# Mutating a nanobody against a Microbacteriaceae terminase

The target is a terminase from Microbacteriaceae, possibly a single domain of it: MTAVPKVLKRRGRALWRELVKKYEFDEHETPVLLEACRSLDRIDALEDVIEADGLMITGSTGQQVLHPAVAELRQQQATVARLLTQLNLEAAEGAVAMSRQISTAAQAAAKARWERSKAVRGA

The starting nanobody, numbered sequentially like the target: QVQLVESGGGLVQAGGSLRLSCAASGYTFFISAMGWYRQAPGKERELVAGIRLSSGGTYYADSVKGRFTISRDNAKNTVYLQMNSLKPEDTAVYYCAAAESILSEDYYWGQGTQVTVSS

Co-folded model of the target and the binder:
């Protein structure tokens, strides 16, 4: 059993522990596993920021814009899916599904901002 | 991929207390937040309390603020709802919910636990 790297936080530690309990990783695979775990921790941090600030924030000219962390969240979800797929893990299917859901939700949020902007111009 | 099991419901007199538990299993490392909803007969399911598993940040419905406390034990993949100063209007089926993402409205749900508060 490989010790949990001290750099990992809640989500990264949970993933690491679960996978090393079930699989053995060689020295070429360990950096990939570590990066997947770190990407989950970044997702936690990004979601905490979105929760605190709200999905829409005030831009430099006073306009409502989608929180920039949403785009980064999409990228980190896709990164987790890609890294778990590289490792041929059962969890990869769940990560791929989640990445698709996040991309769809981010598109819907961006579209809602666009529709609201158009409604303000009406009447 | 994730299963949720609630426990701790029951019958209690007004002014009493109950502690609900919800244990998560399966691919729990995908869960970002957990919470409790409730549904009284003839009413819609409403959010009661939520907690972010990373930060411990909490949310409470106005009707339960000061009386209910949500907490987590990440090592056990479990969240708790401490319900104090219970009122008859708190009577409902309480459901545990888990979200994979702040952007998703598709949740995992438990089967529910009945809480009945008598006068």
């Amino acid at each position: 059993m490989t010790a949990v790297p001290k750099v990992l936080k809640r989500r990264g530690r949970a993933l690491w522990r679960e996978l090393v309990k079930k699989y053995e990783f060689d020295e070429h695979e360990t950096p990939v596993l570590l990066e997947a775990c770190r990407s989950l921790d970044r997702i936690d941090a990004l979601e905490d920021v979105i929760e605190a600030d709200g999905l829409m924030i005030t831009g430099s000219t006073g306009q409502q814009v989608l929180h920039p962390a949403v785009a980064e969240l999409r990228q980190q979800q896709a990164t987790v899916a890609r890294l778990l797929t590289q490792l041929n893990l059962e969890a990869a299917e769940g990560a791929v599904a989640m990445s698709r859901q996040i991309s769809t939700a981010a598109q819907a949020a961006a579209k809602a901002r666009w529709e609201r902007s158009k409604a303000v111009r009406g009447a | 991929q994730v299963q949720l099991v609630e426990s701790g419901g029951g019958l209690v007199q007004a002014g009493g207390s109950l502690r609900l538990s919800c244990a998560a299993s399966g691919y729990t490392f995908f869960i970002s937040a957990m919470g409790w909803y409730r549904q009284a007969p003839g009413k819609e399911r409403e959010l009661v309390a939520g907690i972010r598993l990373s930060s411990g940040g909490t949310y409470y419905a106005d009707s339960v603020k000061g009386r209910f406390t949500i907490s987590r034990d990440n090592a056990k993949n479990t969240v708790y709802l401490q319900m104090n100063s219970l009122k008859p209007e708190d009577t409902a089926v309480y459901y545990c919910a888990a979200a994979e993402s702040i952007l998703s409205e598709d949740y995992y749900w438990g089967q529910g636990t009945q809480v009945t508060v008598s006068s």

All structures and outcomes here are computed predictions, untested by experiment.

## 1. F29Y+T58A+E100Y

With F29Y+T58A+E100Y, the binder is expected to bind more tightly than the starting design. In CDR1, Y29 keeps the phenylalanine's packing against target A14, L15, E18 and A91, though not its backbone hydrogen bond to R11. In CDR3, E100 reaches only target M98, whereas Y100 lies across G94, A97, M98 and Q101 and bonds to Q101 through its backbone. A broad ring plausibly suits the small side chains of that helix. CDR2 position 58 makes no consistent contact either way.

These changes alone cannot tell us which mutation matters. All three carry forward into the reference, the best design so far.

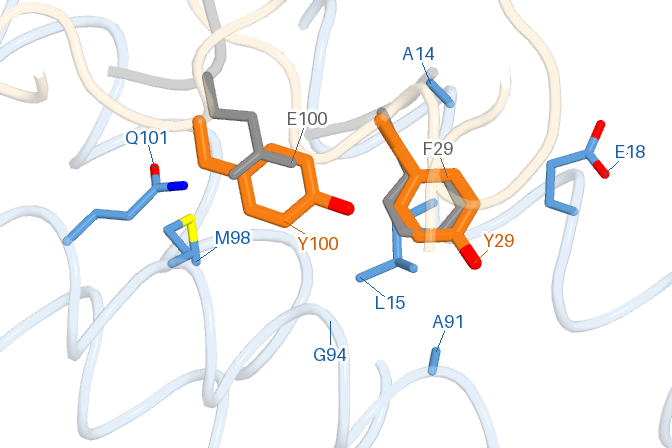
F29Y and E100Y, old side chains gray and new ones orange, with target residues including L15, E18, M98 and Q101 in blue. Only one of the repeated predictions is pictured each time, with dashes for its possible hydrogen bonds; the text counts only contacts that most of the models share.

## 2. S101P+S104D

The predicted effect of S101P+S104D is that binding gets much weaker. In the reference, binder S101 rests against target I102, and binder S104 against target Q101. The mutant cannot be placed reliably, so its contacts are unknown. Proline removes a backbone NH and restricts the loop, while aspartate adds a charge; either might disturb CDR3.

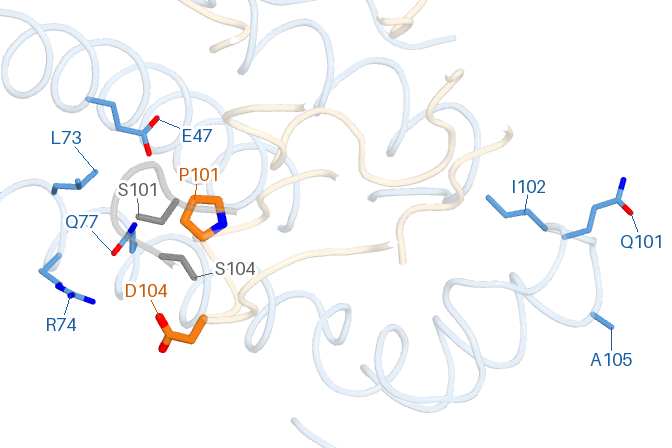
S101P and S104D with target residues including E47, Q77, Q101 and I102.

## 3. Y29F+Y100S+I102V

Consider Y29F+Y100S+I102V. Relative to the reference, predicted affinity is sharply lowered, and no dependable binding mode emerges. The mutant gives up the hydroxyl at 29 and the ring covering target G94, A97 and M98. It also shortens binder I102, which sits against target E47 and I50. Lost packing is a reasonable guess, but this mutant alone cannot apportion it.

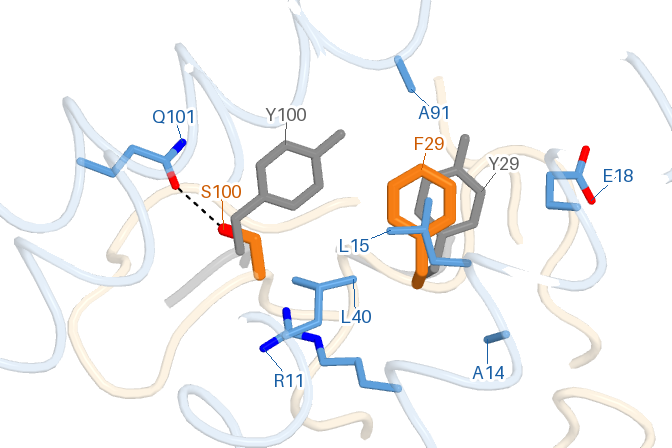
Y29F and Y100S with target residues including L15, E18, A91 and Q101.

## 4. Y29L+S101K+I102T

The predicted binding verdict on Y29L+S101K+I102T is much worse. The mutant's placement is uncertain, so we can reason only from the reference. Leucine removes the ring next to target L15 and E18, lysine brings a long cation beside target I102, and threonine offers a polar group to target I50. Any of these could spoil the fit.

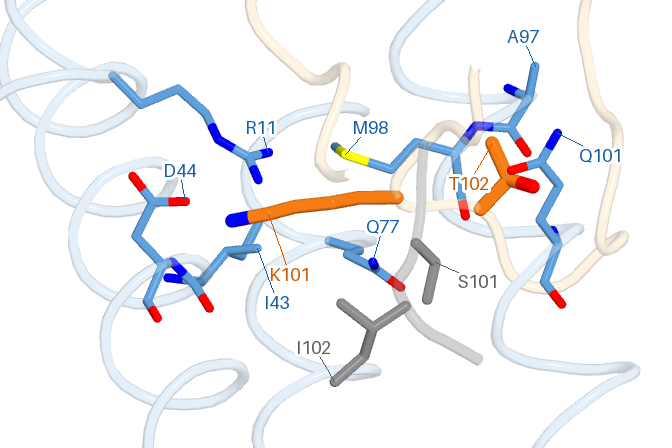
S101K and I102T, overlaid on the reference pose, with target residues including R11, D44, Q77 and M98.

## 5. Y27R+S101I+L103W

For the Y27R+S101I+L103W mutant, computed affinity falls far below the reference. Binder Y27 ordinarily lies on target A91 and G94 and hydrogen-bonds to the E90 backbone, while binder L103 nestles among target L55, V70 and I102. Exchanging the tyrosine for a charged residue and enlarging two CDR3 side chains may upset both loops, though there is no trustworthy mutant complex to check.

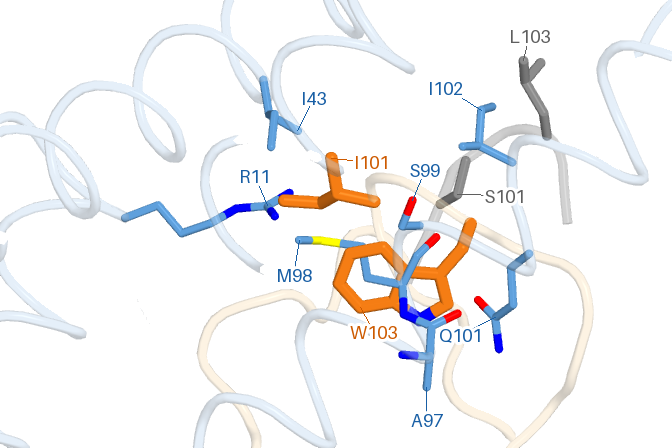
L103W and S101I, overlaid on the reference pose, with target residues including I43, M98, Q101 and I102.

## 6. Y29F

With Y29F alone, the binder is expected to bind less tightly. Phenylalanine still meets target L15, E18 and A91 but loses A14. This reversion isolates one mutation from the first mutant and shows that the hydroxyl is favored. No hydrogen bond from it is evident, so it may help seat the ring or suit the polar surroundings of E18.

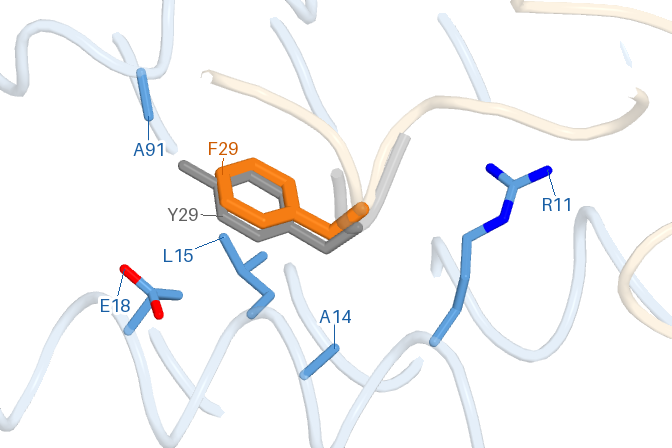
Y29F with target R11, A14, L15, E18 and A91.

## 7. Y29F+Y100T

The predicted effect of Y29F+Y100T is that binding gets much weaker. Here F29 keeps the tyrosine's packing partners and adds a backbone bond to target R11. T100 touches target M98 and hydrogen-bonds to Q101 but leaves G94 and A97, and binder Y27 also loses G94. The penalty exceeds that of Y29F alone, suggesting that a small polar residue cannot replace the ring's coverage at 100.

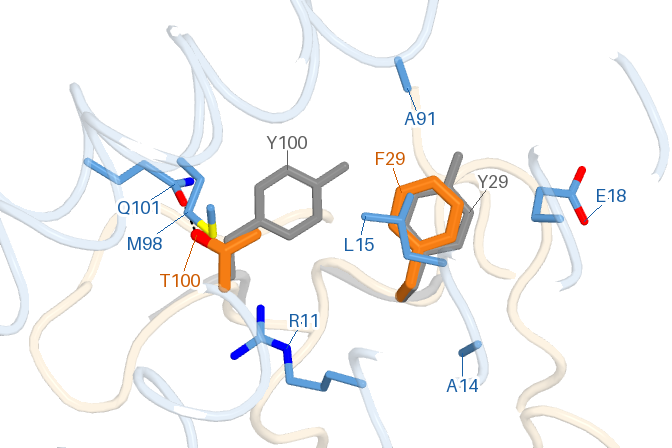
Y29F and Y100T with target residues including R11, L15, M98 and Q101.

## 8. L103Q

Consider L103Q. Modelled affinity is greatly lowered relative to the reference. Leucine occupies a hydrophobic patch formed by target L55, V70 and I102. Glutamine leaves L55 and V70, lying against target I102 and A105, and the binder shifts on the target. The amide is probably a poor match for that nonpolar surface.

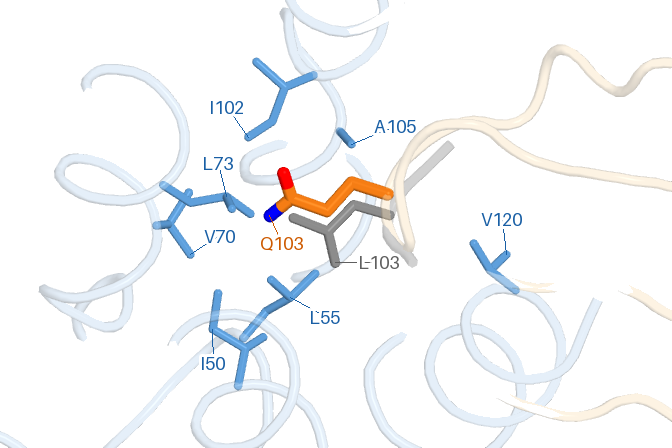
L103Q with target residues including L55, V70, I102 and A105.

## 9. Y29F+I102V

For Y29F+I102V, the computed verdict is that binding worsens. F29 trades target E18 for L40 and gains a backbone bond to R11. Binder V102 still touches target E47 and I50 but loses the backbone bond to E47.

The decline resembles that of Y29F alone, so valine's own cost is unclear. Mutant 3 differs from this one only by Y100S and fares considerably worse, which again supports the ring at 100.

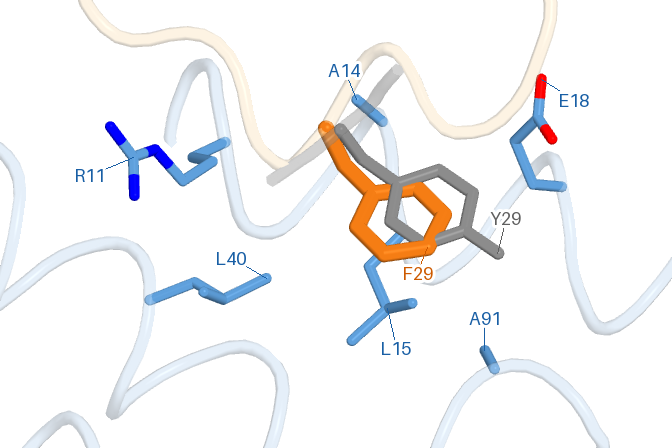
Y29F with target residues including R11, A14, L15 and L40.

## 10. L53N

For the L53N mutant, predicted affinity falls steeply. Leucine and asparagine both merely graze target R10, and the only contact lost is elsewhere, between binder Y100 and target G94. The contacts do not explain so large an effect. Leucine may support the shape of CDR2, but that is conjecture.

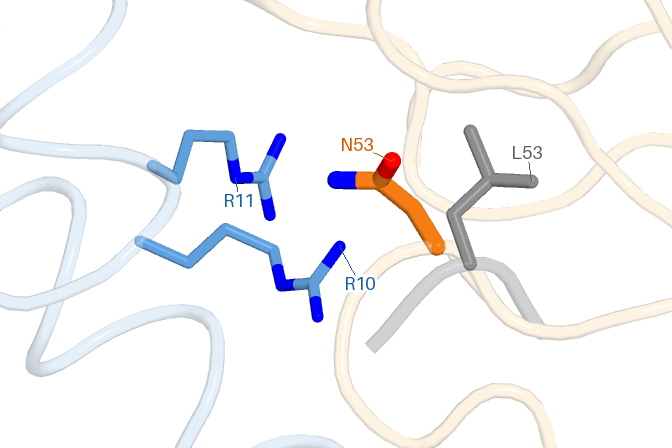
L53N with target R10 and R11.

## 11. I31V

With I31V, the binder is expected to bind more tightly. Isoleucine only brushes target R10 and R11, whereas V31 makes a backbone hydrogen bond to R11. The backbone of binder Y29 also bonds to R11, and binder Y27 gains a hydrogen bond to target E93. Since the gains involve main chain and neighbors, removing one methyl group probably lets CDR1 settle better. This mutant becomes the reference.

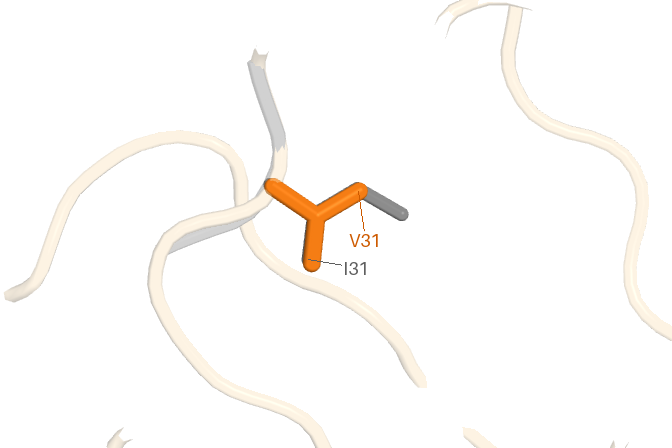
I31V, with no target residue near enough to be drawn.

## 12. Y27F+Y100L+L103F

The expected effect of Y27F+Y100L+L103F is that binding gets weaker. F27 stays against the target but loses the hydrogen bonds to target E93 and the E90 backbone. L100 retains target A97 and M98 and adds Q101, while F103 extends beyond target L55 to V70, L73 and I102. The binder also changes position. Broader CDR3 contact is thus not enough here, perhaps because the lost bonds or the displacement outweigh it.

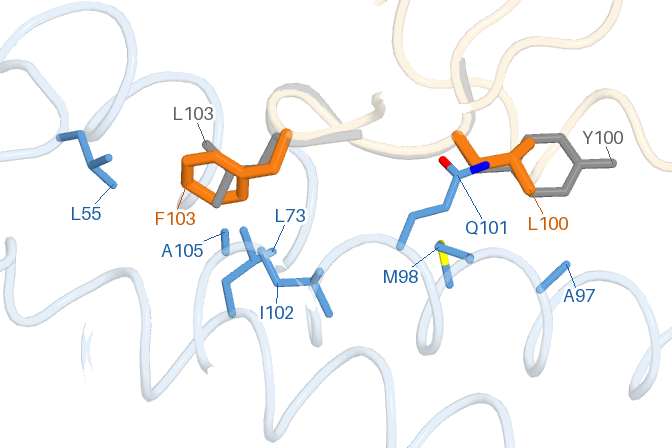
L103F and Y100L with target residues including L55, L73, M98 and I102.

## 13. Y29L+Y100V+S104R

Consider Y29L+Y100V+S104R. Against the reference, predicted affinity is greatly lowered. L29 no longer reaches target A91, and V100 keeps target M98 but loses A97. Where binder S104 hydrogen-bonds to target Q101, R104 bonds to the A97 backbone and comes close to target R100. Reduced packing and repulsion between the arginines could both contribute.

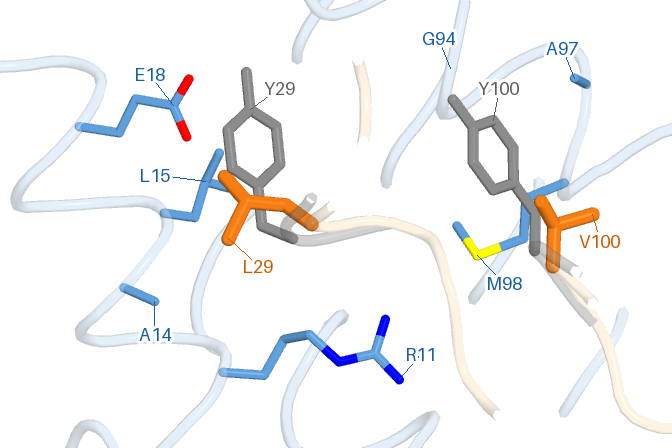
Y29L and Y100V with target residues including L15, E18, A97 and M98.

## 14. Y29P+L53Q+S54T

The modelled verdict on Y29P+L53Q+S54T is far poorer binding, with no reliable complex to inspect. Proline removes the ring at 29 and constrains a backbone that bonds to target R11. Position 53 again turns polar, and threonine adds a branch where binder S54 meets target D44 and bonds to D48. Each is a plausible liability, but their effects cannot be separated.

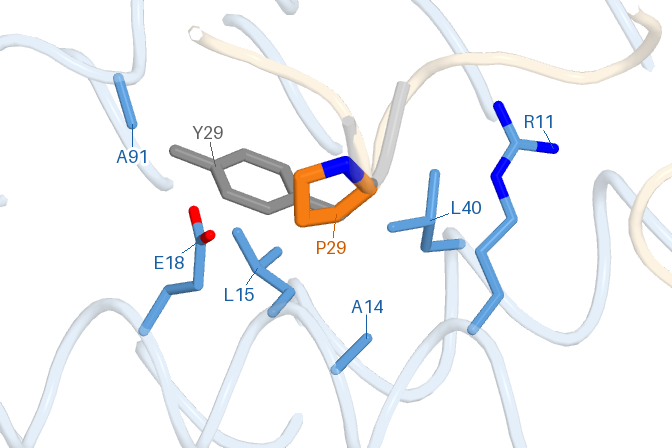
Y29P with target residues including R11, L15, E18 and A91.

## 15. G57N+S104A

For the G57N+S104A mutant, predicted affinity rises above the reference. Binder G57 has no consistent partner, but N57 reaches target E51. A104 gives up serine's hydrogen bond to target Q101 while staying packed against it, and binder E105 now contacts target T104. The added contacts may outweigh the lost bond, although neither mutation is tested alone. Both enter the reference.

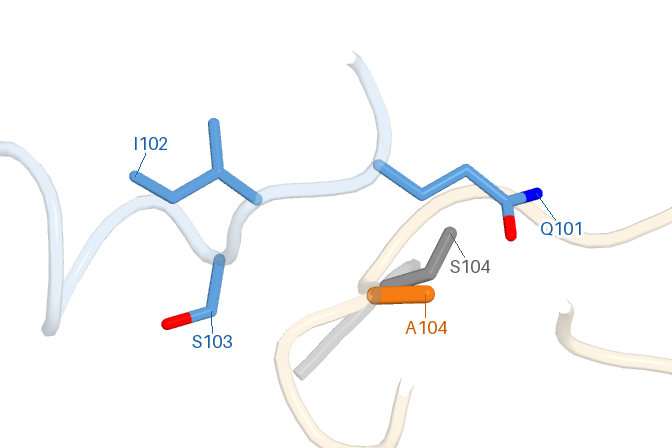
S104A with target Q101, I102 and S103.

## 16. Y27S+Y29H+A104G

With Y27S+Y29H+A104G, the binder is expected to bind far less tightly. Serine removes the ring lying on target A91, E93 and G94, histidine offers a smaller, more polar ring to target A14 and L15, and glycine deletes the methyl group beside target Q101. Lost packing seems a likely cause, although the mutant's position on the target is unresolved.

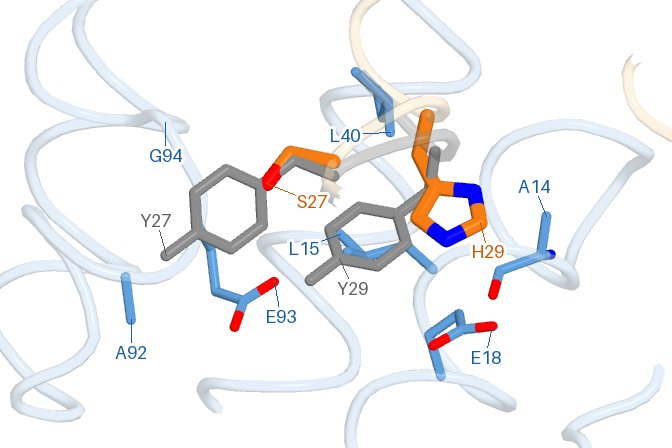
Y29H and Y27S with target residues including L15, E18, E93 and G94.

## The best design

Mutant 15, carrying F29Y+I31V+G57N+T58A+E100Y+S104A, is the best overall. Its interface is confidently modelled, and it is predicted to bind far better than the starting nanobody.

Its sequence: QVQLVESGGGLVQAGGSLRLSCAASGYTYFVSAMGWYRQAPGKERELVAGIRLSSGNAYYADSVKGRFTISRDNAKNTVYLQMNSLKPEDTAVYYCAAAYSILAEDYYWGQGTQVTVSS

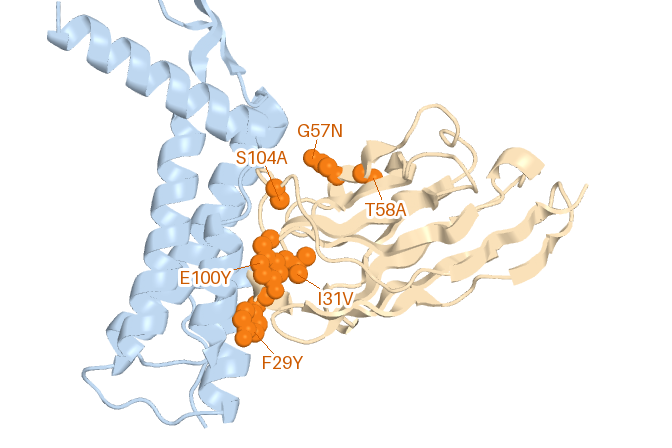
The final complex, target pale blue and binder pale orange, with side chains that differ from the start as orange spheres.

## What this target wants from a binder

The predictions favor aromatic rings laid against the target's helices. The clearest cases are binder Y29, on target A14, L15, E18 and A91, and binder Y100, on target G94, A97 and M98. Binder Y27 and F30 extend this surface, though Y27 is never mutated alone and F30 never varies. Valine is preferred to isoleucine at 31, apparently helping the CDR1 backbone engage target R11.

Leucine is favored at binder 103, facing the hydrophobic patch around target V70, L73 and I102, and also at 53, despite little direct contact there. The acidic stretch of target D44, E47, D48 and E51 is met by salt bridges from binder R52, by polar S32, S54 and N57, and by the backbone of binder I102. That arrangement comes from the modelled structure and has no support from single mutants. At binder 104, a small alanine or serine fits.

The predictions argue against replacing the tyrosines at 29 and 100 with smaller residues, or putting polar amides at 53 and 103. Proline or bulk at 101 and charge at 104 also look unfavorable, but appear only in combination with other mutations.